The binding site on this DUF3862 domain-containing protein from Paenibacillus poses a mixed chemical problem. It is mostly beta sheet, with an exposed strand edge that offers backbone hydrogen bonds and a face where small and nonpolar side chains lie among lysines and glutamates. A binder has to cover that face without stranding its polar groups.

The target sequence was: MVAERHLPRKQAHRPKKQATITKEEFNKIENGQTYEEVAKIIGGPGELVAEAGTKGEKSHTVGYMYKGEGSPGANANFAFQDGKLVTKAQFGLK

The starting design, a 64-residue minibinder, was: SREARAFVRAYAREVFDEESLVAGPVEGEVEVGVPEDEADMYEVVRRIYDERRERIRALLRAQQ

In silico complex, binder last:
């Protein structure tokens, strides 16, 4: 008998269909926040699309893209340097 | 620096203009903070926007 009883499962629900960003969530995001804080506001990880510099150095920069709710192709992107948000942009979010 | 902000905003404008061709009138926003290293910020921002432009262009080609 497979021992399935009391197997601890994280029953975390995906917010909506997938981790997409809304305009309201975008407005809560502020430069200086960490990636972890940003991902928590949105409800999931973004797509890593760019990286420059060396991990552990102040110049280390990573860029993420999120699909968004809104117009066809709505999206947002974020760049973090030294673990802190330094740019945010959105196109077509609602 | 002001040069960094101007660069980012100019590049974002190009992406915004192209996005509007696919989706019609689209609102866009860009906010630039204060980086410790502008060169690595430029590199990442440029790559993000280049990637988005490529995806937009692929969508336009698929409509043909």
């Amino acid at each position: 008998m497979v021992a399935e009883r009391h197997l601890p499962r994280k029953q975390a629900h995906r917010p909506k269909k997938q981790a997409t960003i809304t305009k309201e969530e975008f407005n809560k995001i502020e430069n200086g926040q960490t990636y972890e804080e940003v991902a928590k506001i949105i409800g999931g990880p973004g797509e890593l699309v760019a990286e420059a510099g060396t991990k552990g150095e102040k110049s280390h920069t990573v860029g993420y893209m999120y699909k968004g709710e809104g117009s066809p192709g709505a999206n947002a992107n974020f760049a973090f340097q030294d673990g802190k948000l330094v740019t945010k942009a959105q196109f077509g979010l609602k | 620096s002001r040069e960094a902000r101007a660069f980012v905003r100019a590049y974002a404008r190009e992406v915004f203009d192209e996005e509007s061709l696919v989706a019609g009138p689209v609102e866009g926003e860009v906010e630039v903070g204060v980086p410790e290293d502008e060169a690595d910020m430029y590199e990442v921002v440029r790559r993000i926007y280049d990637e988005r432009r490529e995806r937009i262009r692929a969508l336009l080609r698929a409509q043909q």

All structures and outcomes here came from computer predictions, and none from experiment.

In the starting model, binder residues 27 to 33 ran along the target's edge, pairing with the backbone of G92, Q90, K88 and V86. The binder's second helix lay across the sheet, and its first helix reached target F91. Each variant was built on the incumbent, the best design up to that point, and every swap refers to the binder.

G28L scored about level with the starting design, which stayed the incumbent. The strand glycine had grazed target Q90 and F91, and leucine only grazed Q90, so the added bulk found little to rest on. Binder E31 lost its salt bridge to target K88, and binder A23 left target P72, without evident net cost.

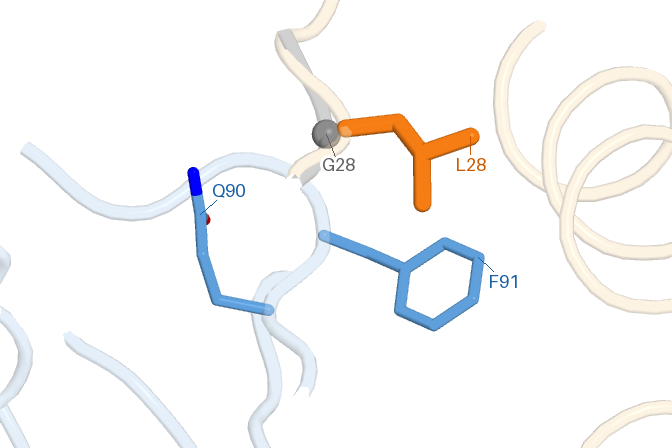
G28L near target Q90 and F91, with the old side chain in gray, the new one in orange and target residues in blue. Dashes in these pictures mark polar contacts in a single prediction; the text goes by what most predictions agree on, which may be fewer bonds.

E31R scored far below the incumbent, and the binder could not be placed with confidence. The glutamate had paired with the backbone of target K88 and formed a salt bridge with its side chain. Arginine would put a positive charge beside that lysine, a plausible cause of the drop.

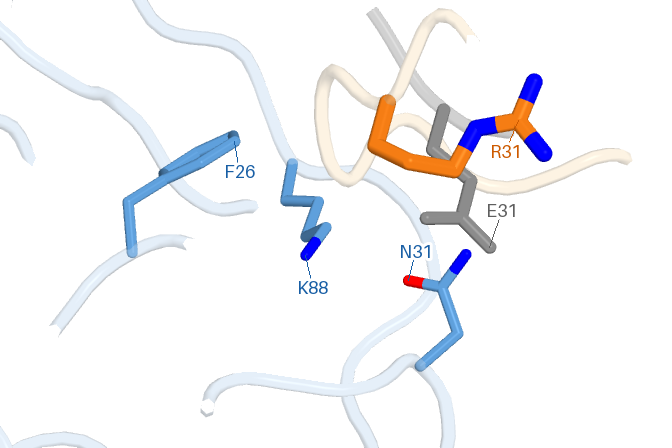
E31R laid onto the earlier pose, with target F26, N31 and K88.

With E31D/V34I/R55L, the modelled interaction got much weaker. The shorter aspartate kept the backbone pairing with target K88 but not the salt bridge, and leucine gave up the salt bridge from binder R55, in the second helix, to target E47. Loop position 34 stayed marginal to target V86. The lost charge pairs may have mattered, though neither was isolated here.

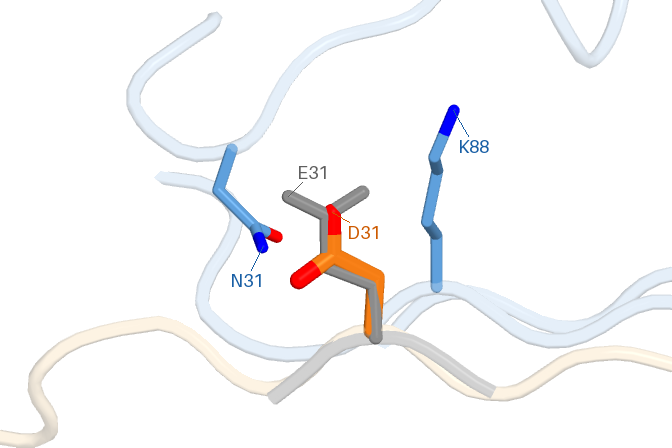
E31D beside target N31 and K88.

F16Y/E27R/E29I also scored far below, leaving no reliable pose. Binder F16 had rested on target F91, and E27 had bonded to the backbone of target G92. Binder E29 had held target K23 by a salt bridge and Q90 by hydrogen bonds, and isoleucine has no polar side chain to offer either partner.

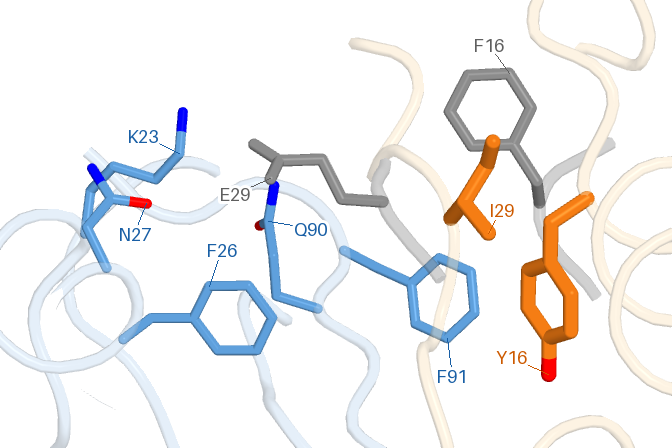
E29I and F16Y laid onto the earlier pose, with target K23, F26, Q90 and F91.

F16V/R47I/E51V made the modelled interaction much weaker. Valine 16 still touched target F91. In the second helix, isoleucine 47 spread over target A50, E51, A52 and T61 but lost the arginine's hydrogen bond to the backbone of target E51, while valine 51 largely withdrew from target M65. Wider nonpolar contact at position 47 apparently did not offset the losses.

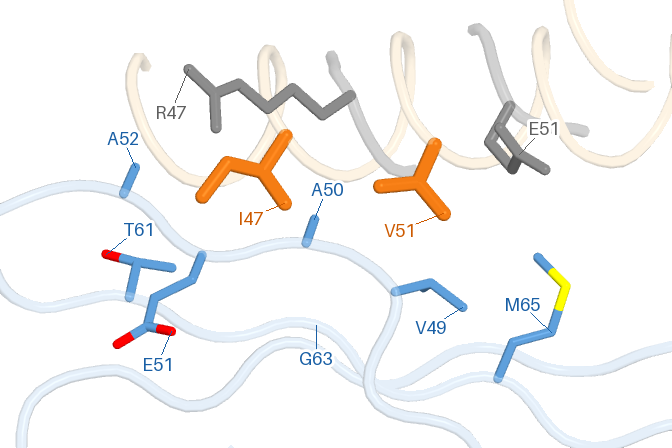
R47I and E51V over target A50, E51, A52, T61 and M65.

E19L/E36R/R52N scored above the starting design and became the incumbent. In the first helix, leucine 19 gave up a hydrogen bond to target N75, kept contact with F91 and added G73. Asparagine 52 took up bonding to target N75 and stayed against M65, though the arginine's bond to target G73 went. Loop arginine 36 kept the backbone bond to target Q81 and lay against K58 despite their like charges. The nonpolar leucine plausibly suited the aromatic ring, but this variant alone could not assign credit.

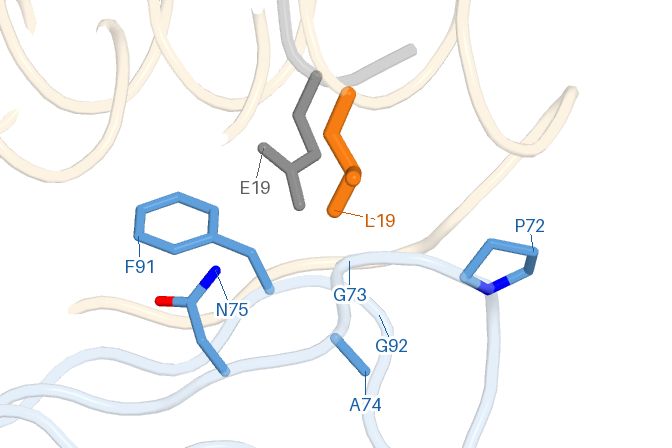
E19L among target P72, G73, N75 and F91.

R55A scored below the new incumbent. The arginine had formed a salt bridge with target E47 and lain against M65, whereas alanine made no lasting contact. As a lone swap, it suggested that this position needed a long, positively charged side chain.

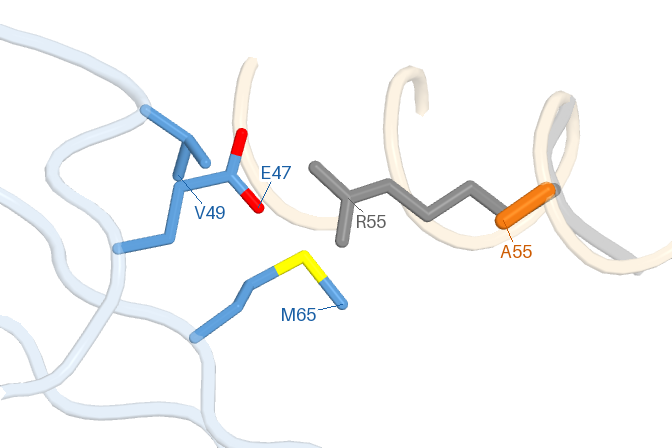
R55A near target E47, V49 and M65.

The modelled interaction got much weaker with D37L/R47K/R55L. Loop leucine 37 preserved the contacts with target S59 and Q81. Lysine 47 stayed on target A50 but missed the backbone of target E51, so keeping the charge did not keep the hydrogen bond. Leucine 55 lost target E47, and binder E29 lost its side-chain bonds to target K23 and Q90.

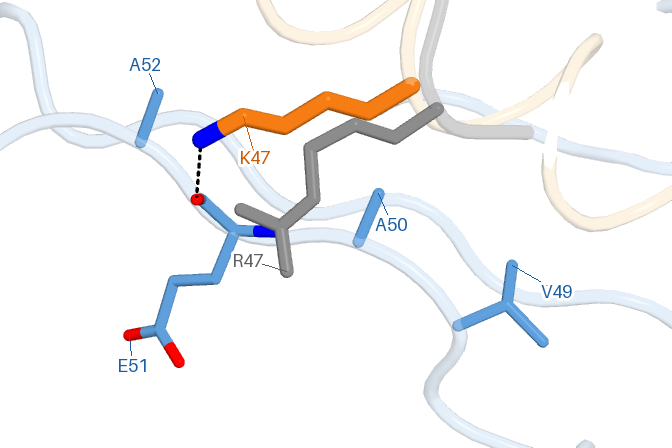
R47K beside target V49, A50, E51 and A52.

V32M/D37P/R55G scored far below the incumbent. Methionine 32 was as peripheral as the valine, and proline 37 retained target S59 and the backbone bond to Q81. Glycine 55 abandoned target E47 and M65 and may also have loosened the helix, though any of the swaps could have contributed.

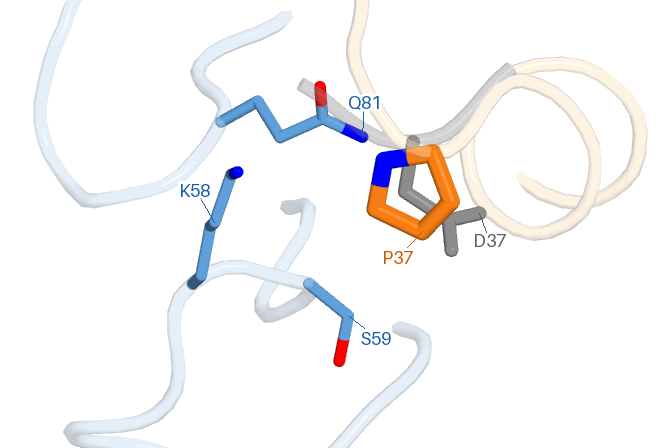
D37P near target K58, S59 and Q81.

For V26N/V44I/I48R, the modelled interaction was much weaker and the pose uncertain. Binder V26 had touched target G92, while V44 and I48 had sat on the sheet, the former on target A50, E51, A52 and T61, the latter on G63 and N77. A long, charged arginine may have fitted that shallow surface poorly.

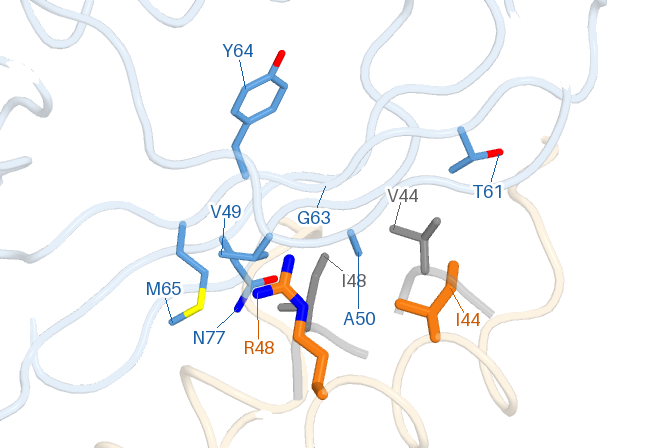
V44I and I48R laid onto the earlier pose, with target A50, T61, G63 and N77.

L19E, a return to the original residue, scored far below the incumbent. Leucine had covered target G73 and F91, but glutamate made no stable contact and did not recover its bond to target N75. This isolated the leucine as important in this background, probably because a carboxylate was a poor partner for that nonpolar patch.

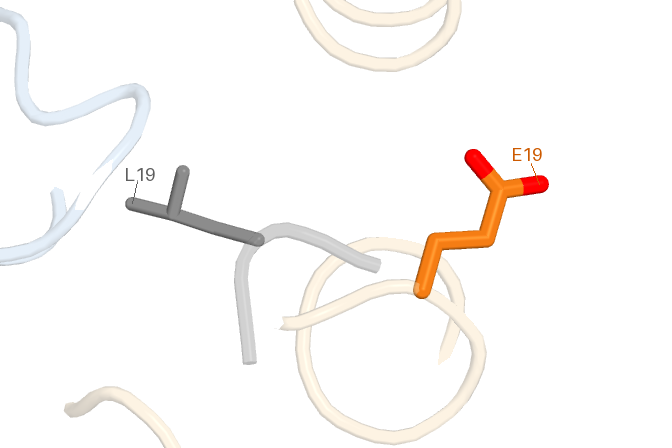
L19E with the old binder laid onto the new pose, and no target residue close enough to be drawn.

A23M/R36K/N52Q weakened the modelled interaction. Loop methionine 23 traded target P72 for S71 and G73, lysine 36 gained a salt bridge to target D82, and glutamine 52 kept the bond to target N75 while reaching F91. Binder E31 lost a backbone bond to target T87, but overall the contacts did not explain the decline.

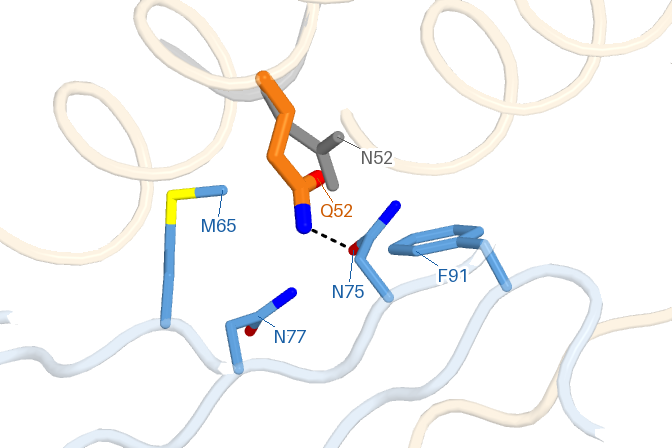
N52Q among target M65, N75, N77 and F91.

E27N/E29P/D40E scored far below, with no dependable placement. Binder E27 and E29 had paired with the backbone of target G92 and Q90, and D40 had hydrogen bonded to target S59. Proline lacks an amide hydrogen and suits strand pairing poorly, which made it a likely contributor.

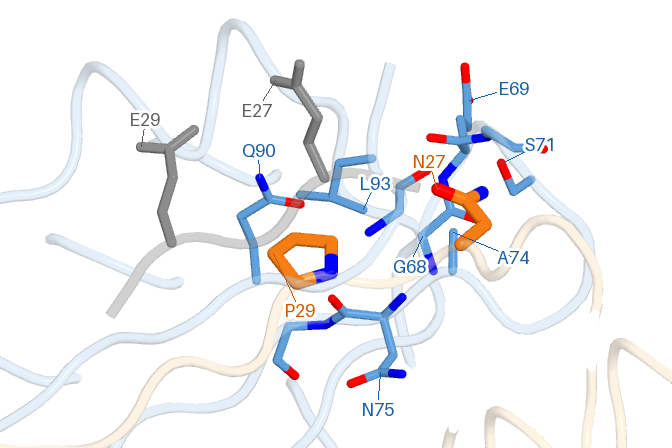
E29P and E27N laid onto the earlier pose, with target N75, Q90 and G92.

E31R/D40E/R55Q left the modelled interaction much weaker and the pose unresolved. It again set arginine beside target K88, replaced the binder's partner for target E47 and lengthened the acid facing target S59. Since E31R alone had undone the starting pose, little could be learned about the other swaps.

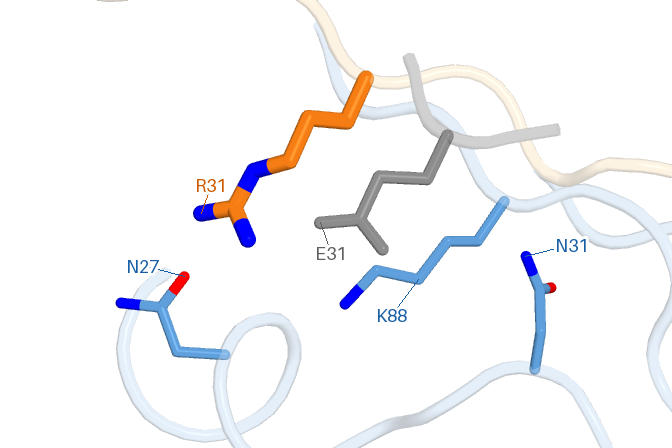
E31R laid onto the earlier pose, with target N27, N31 and K88.

E43Q/V45F/Y49W, all in the second helix, scored far below the incumbent. Glutamine 43 stayed on target A52 and phenylalanine 45 gained contact with target A79 and T87, but tryptophan 49 only brushed F91, where tyrosine had packed. Binder R47 lost its bond to target E51, and binder E51 came near the like-charged target E47. The larger rings may have shifted the helix.

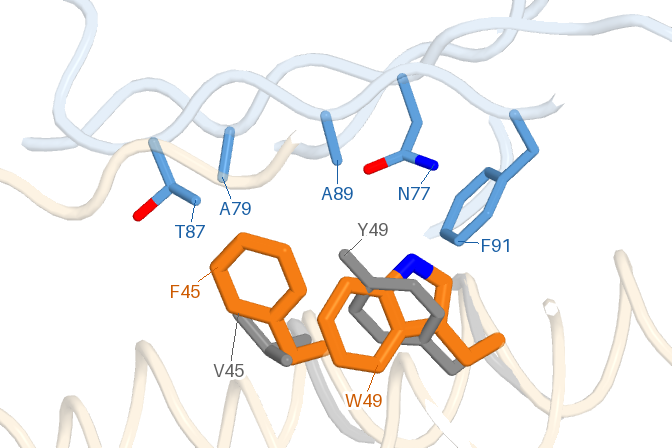
Y49W and V45F facing target N77, A79, T87, A89 and F91.

F16R made the modelled interaction stronger and was carried forward. Arginine lay against target F91 as phenylalanine had, and binder E31 lost its backbone bond to target T87. Arginine can stack on an aromatic ring while tolerating solvent, but the contacts showed no clear reason for the gain.

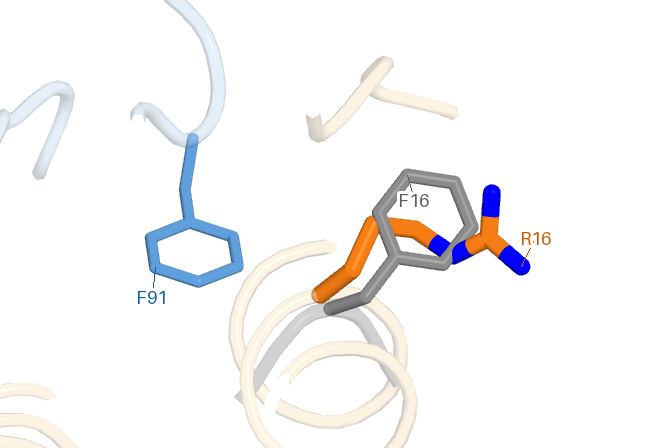
F16R beside target F91.

V15E/E29R/R55Q scored far below this incumbent and gave no trustworthy pose. Binder V15 had touched target F91, E29 had paired with target K23, and R55 with target E47. The swaps put an acid by the ring, reversed the charge facing the lysine and neutralized the charge facing the glutamate, all plausible liabilities.

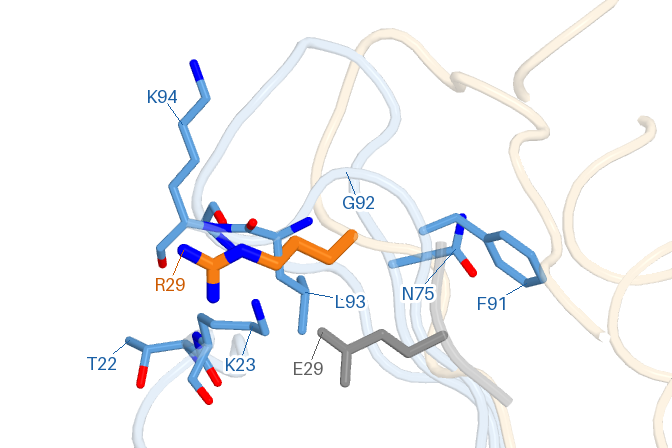
E29R laid onto the earlier pose, with target K23, F91 and G92.

G28L/D37A/M41F scored above the incumbent and replaced it. This time leucine 28 packed against target F91, as did binder V26, while R16 moved off it. In the second helix, phenylalanine 41 covered target T87 as well as V86, and alanine 37 kept the aspartate's contacts. Binder E27 took over the salt bridge to target K23 from E29, and E31 regained its bond to target T87. Better nonpolar coverage may explain the gain, but G28L had earlier been neutral alone and no swap could be singled out.

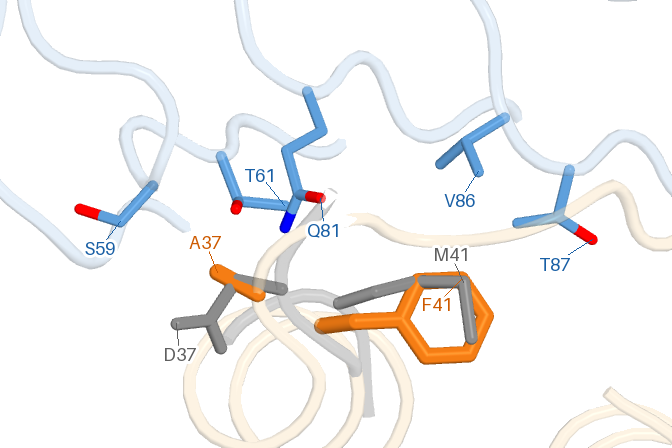
M41F and D37A near target S59, Q81, V86 and T87.

With A23V/E29M/V34I, the modelled interaction got much weaker and no convincing pose emerged. Binder A23 had touched target P72, and V34 had been peripheral. Methionine could not reproduce the side-chain hydrogen bond from binder E29 to target Q90, a possible cause.

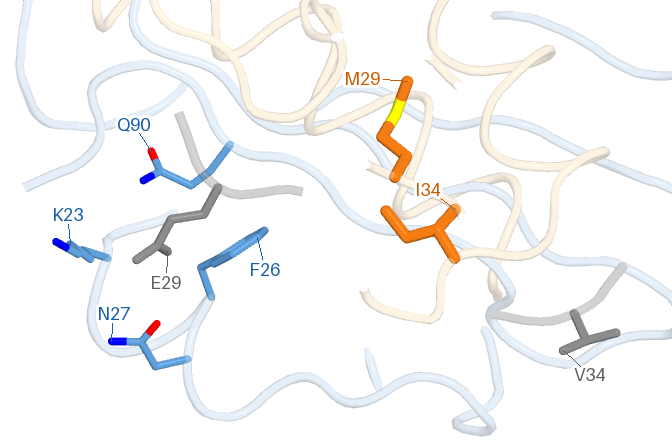
E29M and V34I laid onto the earlier pose, with target K23, F26, N27 and Q90.

The best design overall carried F16R/E19L/G28L/E36R/D37A/M41F/R52N. It scored far above the start, with a confidently predicted interface, and its sequence was: SREARAFVRAYAREVRDELSLVAGPVELEVEVGVPRAEADFYEVVRRIYDENRERIRALLRAQQ

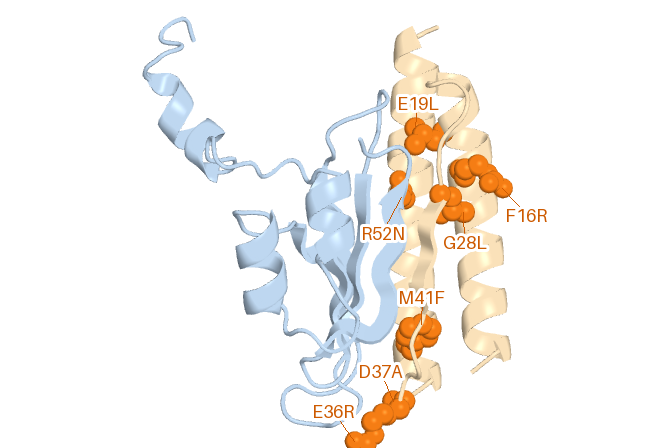
The final complex, with the target in pale blue, the binder in pale orange and side chains that differ from the start as orange spheres.

The predictions favored a binder strand paired with the target's edge from V86 to G92, with glutamates at binder positions 29 and 31 facing target Q90 and K88. Every variant that replaced either scored far below its incumbent, although only E31R was tested alone. Single swaps also supported leucine at 19 by target G73, arginine at 55 against target E47 and M65, and, for less clear reasons, arginine at 16.

On less direct evidence, the predictions favored binder V15, L28 and Y49 around target F91, F41 over target V86 and T87, compact nonpolar V44 and I48 on the sheet, and R47 and N52 hydrogen bonding to the target's E51 backbone and N75. Position 37 kept its contacts with every side chain tried. The changes to avoid were a positive charge facing target K88, an acid at 19 and loss of the arginine at 55, and probably also proline in the paired strand or larger rings at 45 and 49 together.